The target is a small sulfurtransferase of the TusA family from Nitrobacteraceae. The site spans a helix, the neighboring strands and nearby loops, and the binder is a nanobody, numbered sequentially along its chain. Every structure and change in binding here is computed rather than measured.

Target: MPVTKLDLTGLKCPLPALMTRKAMKALSVGDRLEVHCTDPLAVIDIPALIQQSGDQIEASERSGDVIVFFIEKRNAAIANRD

Starting nanobody: QVQLQESGGGLVQPGGSLTLSCAASGYTSNIDYMGWFRQAPGKENEGVAAIKVSNGSTTYADSVKGRFTISRDNAKDTVYLRMNSLKPEDTAIYYCASLRFGKGGRNLNIYWGQGTQVTVSS

The predicted pose of the binder on its target:
């Protein structure tokens, strides 16, 4: 299964959430996104936006200051939203 | 598990102030992050402020920087959001969130409460 990797380390709000949302819109159901971030606000933001969209965080990792979210695209209807 | 109870919302006029609080109860050991996000009607969720529990570092959305302050009372597992210079654009439901990683970063545990309404209107 293809996995898109999105390196957002060093970026601050609102960029990590905006870029994650944009990347998720480009995915099809079953595709996966791997998001790397360091901004503490993104750690709150990204899970909230994924839950609102109905997609799924399958796993997360913490390595030093980097938090990684492994996200599965689950709802094709979300891809049609503006 | 973890229950979060927000309070302190209400109706204020532009330029006013409110302090939101969020009390965490239940299994609260080893929380890694606490913070706030908000949702205005018809808009996407917007992160507002976060605090990293291990070292106290804080981060704010640019839209609230200089006006809002997040703080945490470690002894009471409570986080606060002091909001000054409120604008109509701050009108939203404000949600408190907590996040804890298990060992190895697996089993991500994310909790948030029911929200508290903040309305800024003249």
């Amino acid at each position: 299964m293809p996995v898109t990797k999105l390196d957002l380390t060093g970026l601050k709000c609102p960029l990590p959430a905006l870029m994650t949302r944009k990347a998720m819109k480009a995915l099809s159901v079953g595709d996966r996104l791997e998001v790397h971030c360091t901004d503490p606000l993104a750690v709150i933001d990204i899970p909230a936006l994924i839950q609102q969209s109905g997609d799924q965080i399958e796993a997360s990792e913490r390595s030093g200051d980097v938090i990684v979210f492994f996200i599965e695209k689950r709802n094709a209807a979300i891809a049609n939203r503006d | 598990q973890v229950q979060l109870q927000e309070s302190g919302g209400g109706l204020v006029q532009p330029g006013g102030s409110l302090t939101l609080s969020c009390a965490a109860s239940g299994y609260t050991s080893n929380i890694d992050y606490m913070g706030w996000f908000r949702q205005a009607p018809g808009k996407e969720n917007e992160g507002v402020a976060a605090i990293k529990v291990s070292n106290g570092s804080t981060t704010y959305a640019d839209s609230v920087k200089g006006r809002f302050t997040i703080s945490r009372d470690n002894a009471k597992d409570t986080v606060y959001l002091r909001m000054n210079s409120l604008k109509p654009e701050d009108t939203a439901i404000y949600y408190c969130a907590s996040l804890r990683f298990g060992k190895g970063g697996r089993n991500l545990n994310i909790y948030w409460g029911q929200g508290t309404q903040v309305t800024v209107s003249s």

At the outset, the binder's Y33, F37, A50, T59, A97, L99, I110 and W112 cover the target helix from P40 to Q51, while its F101 and L108 rest on the strands. Each mutant is built on the template, the best design so far.

## Mutant 1

D32N+L99M+F101L+G105Y, placed in the template, leaves predicted binding about where it was. Neutral N32 gives up the salt bridge to target R62, M99 moves from target V43 to I44 and P47, and L101 keeps only target I67. The pose shifts, and new helix packing by binder Y33 and F37 may offset the losses.

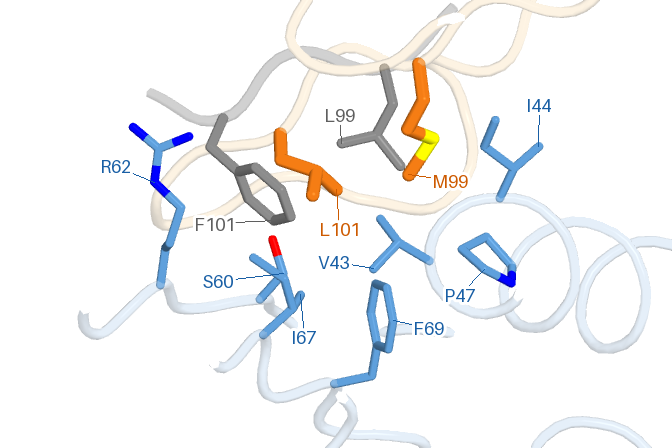
F101L and L99M near target V43, I44, P47 and I67, with old side chains gray, new ones orange and target residues blue. Dashes in these pictures mark polar contacts in a single prediction; the text follows the consensus of the predictions, so the two can differ.

## Mutant 2

G104R shows essentially no change in predicted affinity. Neither glycine nor arginine makes a steady contact from this CDR3 position, so the added charge appears to have no partner in this pose.

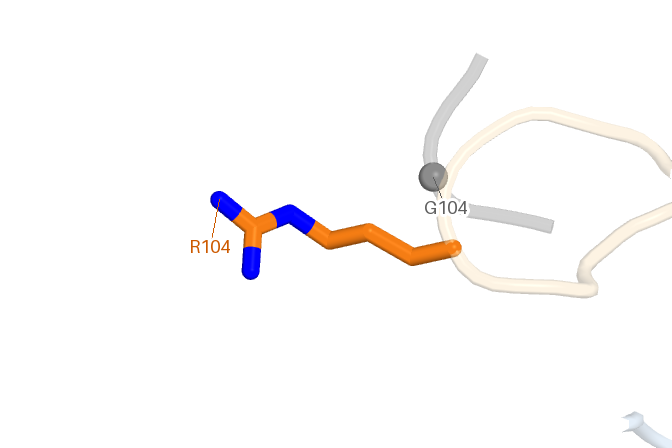
G104R, with the old binder laid onto the new pose and no target residue close enough to draw.

## Mutant 3

For predicted binding, Y33R+A50W+A97S is severely detrimental. In the template, Y33, A50 and A97 pack against the target's P40, L41, V43 and I44; the mutant has no reliable pose. Added charge, bulk and polarity could each disturb this hydrophobic patch.

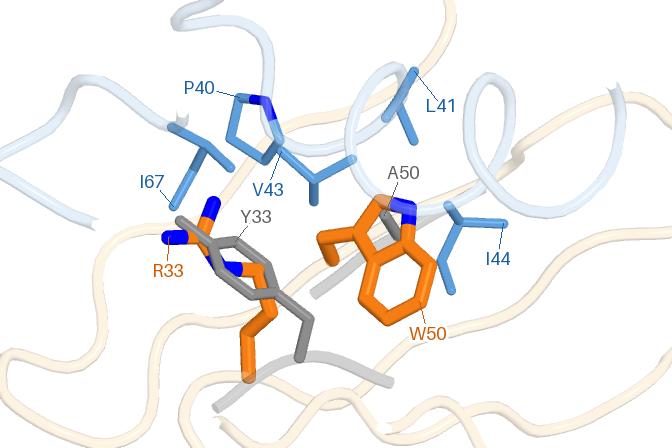
Y33R and A50W beside target P40, L41, V43 and I44.

## Mutant 4

G35Y+T59Y+G104S shifts predicted binding unfavorably. Binder G35 grazes target I44 and T59 lies on target P40 and L41, so the tyrosines may crowd the helix. With no dependable pose, that remains a guess.

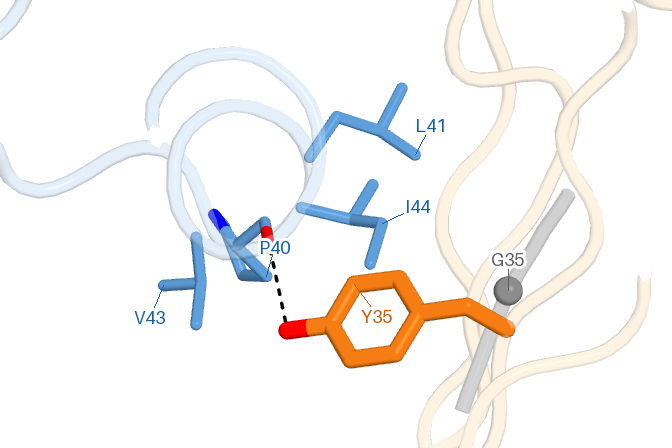
G35Y near target P40, L41, V43 and I44.

## Mutant 5

L99K gives about the same computed affinity. Lysine keeps the contact with target V43 and reaches F69, presumably through its aliphatic stem. The pose shifts, adding helix contacts but breaking the salt bridge from binder E44 to target R21.

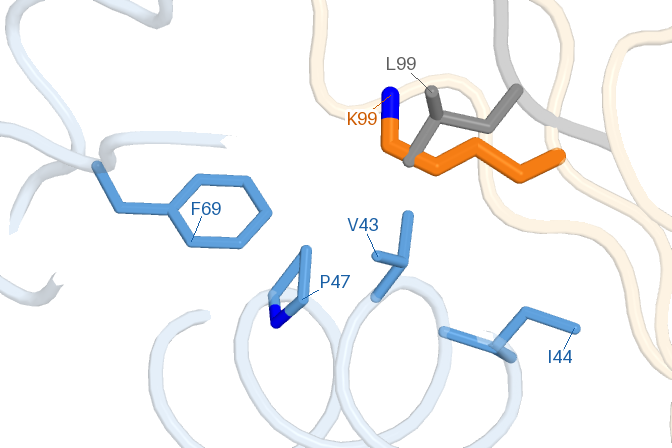
L99K among target V43, I44, P47 and F69.

## Mutant 6

Y33D+F101L+G104S is roughly neutral for predicted binding. D33 lets go of target P40, keeps V43 and forms a salt bridge with R62, while L101 moves from target S60 and I67 to R62. The new charge pair may compensate for lost aromatic packing.

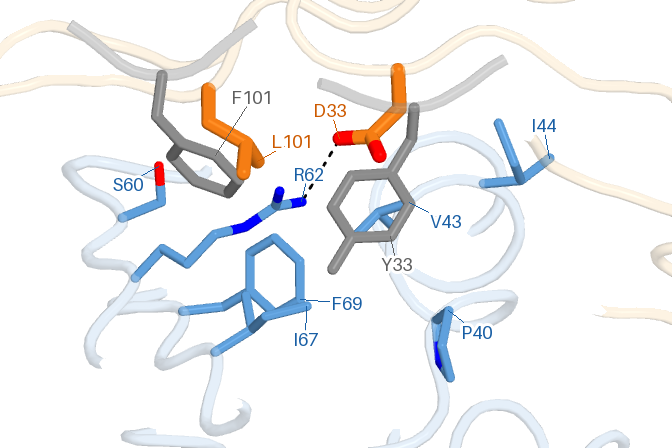
Y33D and F101L with target P40, V43, R62 and I67.

## Mutant 7

Y33G+A97Y+F101Y+I110L shifts modelled binding sharply for the worse, and no pose is trustworthy. Glycine removes the ring that covers target P40 and V43, while Y97 puts a large ring where alanine meets target I44. Neither can be separated from the two other CDR3 substitutions.

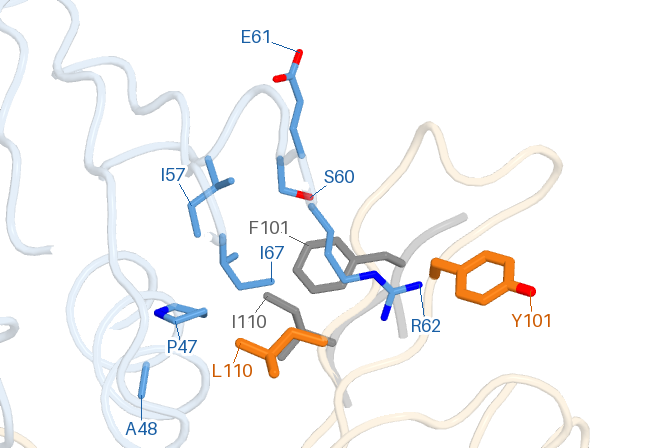
F101Y and I110L, laid onto the earlier pose, near target P47, S60, R62 and I67.

## Mutant 8

D32G+Y33R+G104Y brings a loss in predicted affinity, again without a reliable pose. It removes the acid paired with target R62 and adds a positive charge next door. Since a mutant carrying D33 is tolerated and both carrying R33 fare poorly, repulsion from R62 is plausible, though never tested alone.

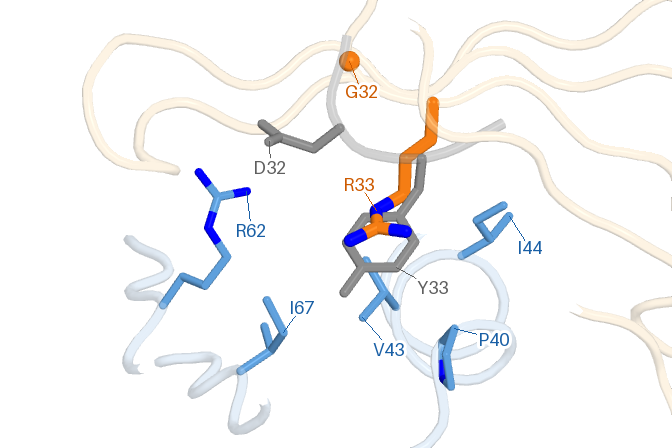
Y33R and D32G near target P40, V43 and R62.

## Mutant 9

For predicted binding, F101W is about neutral. The larger ring adds target E61 and R62 to its contacts with S60 and I67, but binder A50 leaves the helix and binder K52 loses its salt bridge to target D65. There seems to be room here, but little reward.

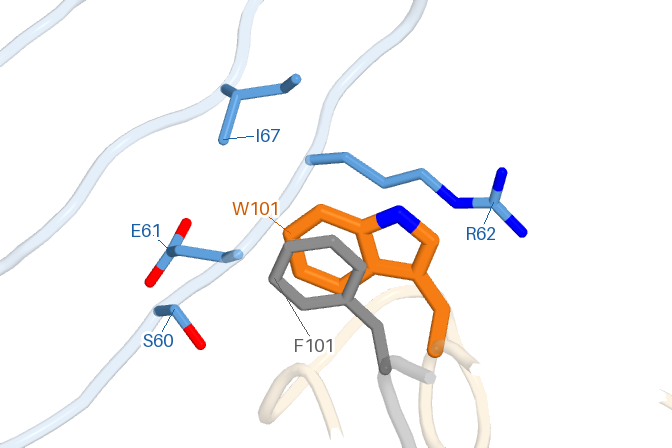
F101W against target S60, E61, R62 and I67.

## Mutant 10

T59N+G105H+I110F shifts predicted binding strongly in its favor and becomes the template. Where I110 touches only target P47, F110 covers P47, A48 and Q51, with a backbone hydrogen bond to Q51. N59 keeps only target P40 and H105 merely brushes E58, so the ring is the likeliest contributor, though it is not isolated. The shifted pose also breaks the salt bridge from binder D32 to target R62, and puts binder K52 near R62 and binder K65 near target K12.

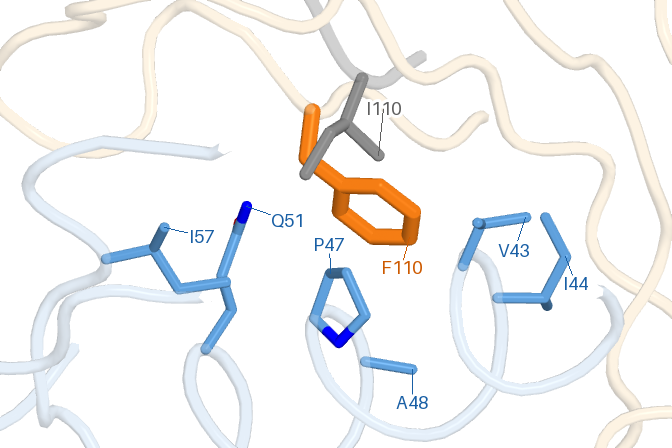
I110F beside target I44, P47, A48 and Q51.

## Mutant 11

L99I+G104T+F110I loses predicted affinity. I110 falls back to target P47 alone, while I99 adds target I44 and T104 holds nothing. The pose moves and binder D32 regains its salt bridge, so the decline fits the idea that the ring at 110 matters more.

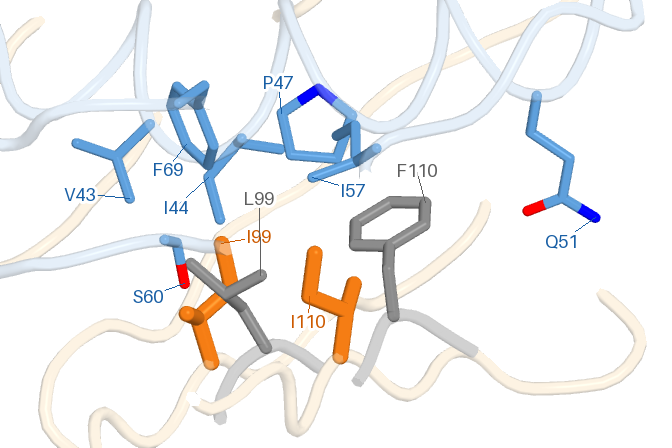
F110I and L99I with target V43, I44, P47 and Q51.

## Mutant 12

N59L+A97L+F101M+F110V is very detrimental to modelled binding, leaving no credible pose. It removes both the ring spanning target V43 and the strands and the ring on P47, A48 and Q51. Leucine at 97 may also crowd target I44.

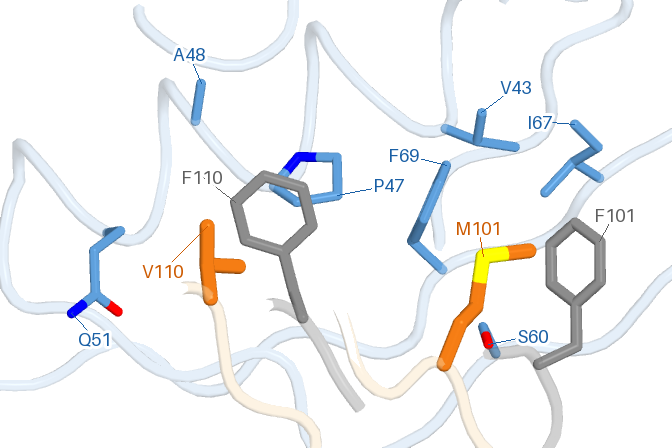
F110V and F101M near target V43, P47, Q51 and S60.

## Mutant 13

K52E+N59T+K103E+G104R shifts predicted binding favorably, and all four substitutions carry forward. In CDR2, E52 turns a like-charge encounter with target R62 into a salt bridge, and the restored T59 stays on target P40. In CDR3, E103 packs on target A59 and R104 forms a main-chain hydrogen bond with E58. G104R alone did little earlier, so the changed pose or its companions probably matter.

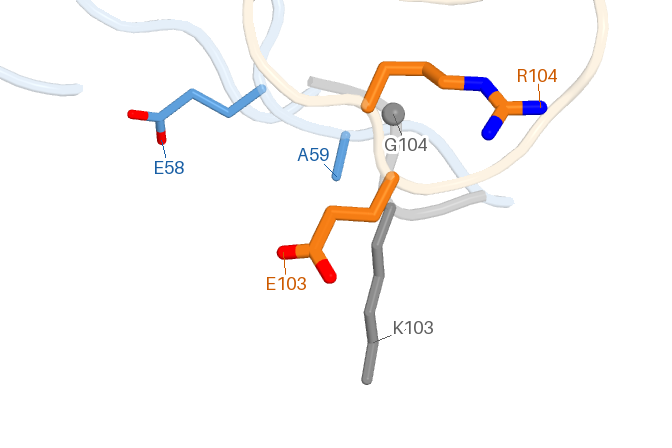
G104R and K103E beside target E58 and A59.

## Mutant 14

E52D makes no real difference to computed affinity, and the template keeps glutamate. The shorter acid still pairs with target R62, suggesting that charge counts for more than reach.

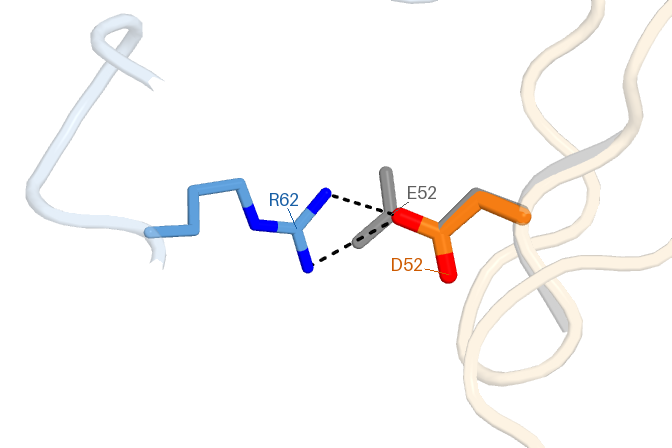
E52D next to target R62.

## Mutant 15

For predicted binding, G35P is highly detrimental, and the pose becomes uncertain. Glycine only grazes target I44, so lost contacts explain little. Proline may distort the binder's strand or, as tyrosine might, intrude where there is little space.

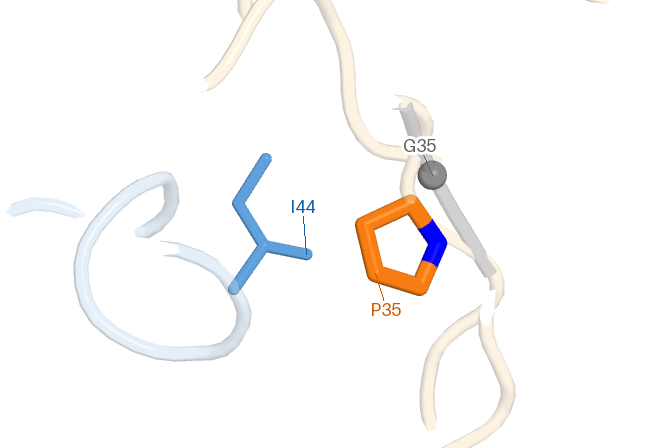
G35P near target I44.

## Mutant 16

L99H improves predicted binding and enters the template. Histidine keeps leucine's packing on target V43, adds F69, and hydrogen-bonds to S60 and the backbone of V43. Lysine also reached F69 without benefit, albeit in an earlier template, so these bonds bridging helix and strand probably make the difference. Binder R104 also gains a salt bridge to target E58.

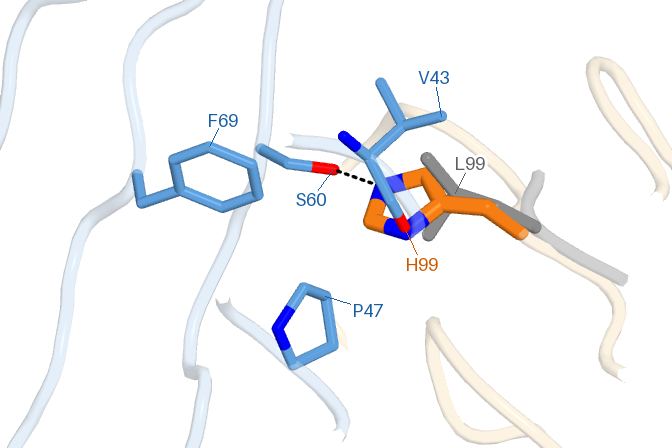
L99H among target V43, P47, S60 and F69.

## Mutant 17

H99N+F101V+N109V+F110Y shows a large loss in predicted affinity. N99 retains target V43 but neither hydrogen bond, V101 loses its hold on V43 and the strand, and V109 leaves target I57. Y110 bonds to target S60 but abandons I44, A48 and Q51. The pose shifts and binder R104 loses its main-chain bond to E58, so no single cause stands out.

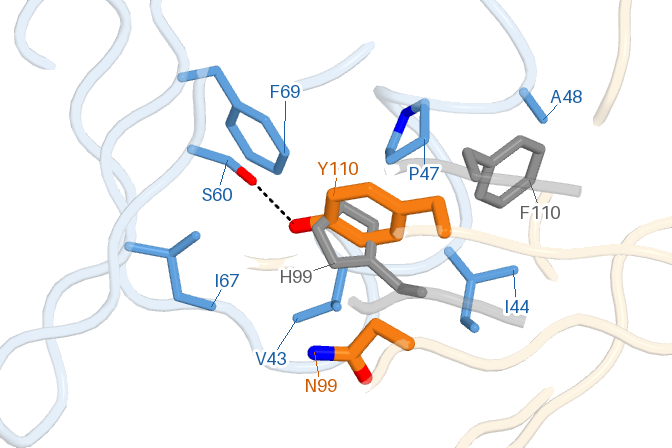
F110Y and H99N with target V43, P47, A48 and S60.

## The resulting design

The best design is mutant 16, which carries K52E+L99H+K103E+G104R+G105H+I110F relative to the start. It is predicted to bind far better, with a confidently modelled interface.

Final nanobody: QVQLQESGGGLVQPGGSLTLSCAASGYTSNIDYMGWFRQAPGKENEGVAAIEVSNGSTTYADSVKGRFTISRDNAKDTVYLRMNSLKPEDTAIYYCASHRFGERHRNLNFYWGQGTQVTVSS

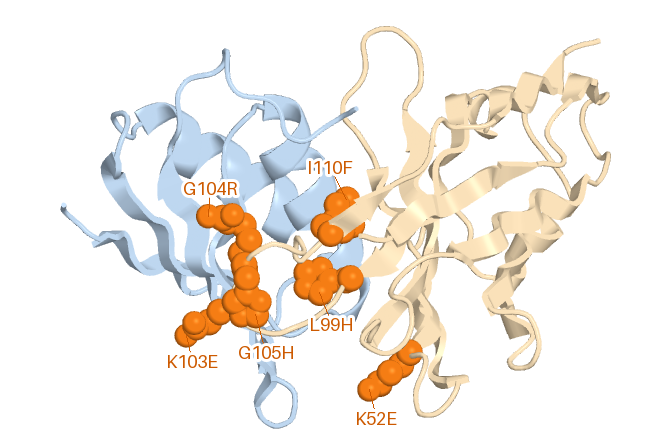
The final complex, with the target pale blue, the binder pale orange and side chains that differ from the start as orange spheres.

The predictions favor a binder that covers the target's hydrophobic helix and pairs with the adjacent strand. On the helix, that means phenylalanine at binder 110 over target I44, P47, A48 and Q51, supported by binder F37, T59 and W112. Histidine at 99 links target V43 to S60, and a large hydrophobic side chain at 101 lies alongside. Along the strand, the binder's backbone at 100, 102 and 104 bonds to target S60 and E58. Complementary charges complete the interface: an acid of either length at binder 52 for target R62, R104 for target E58, and E44 for target R21.

The predictions disfavor proline at binder 35. Less certainly, because these come only in combinations, they argue against bulk at 35, 50 and 97, arginine at 33, and smaller side chains in place of F110.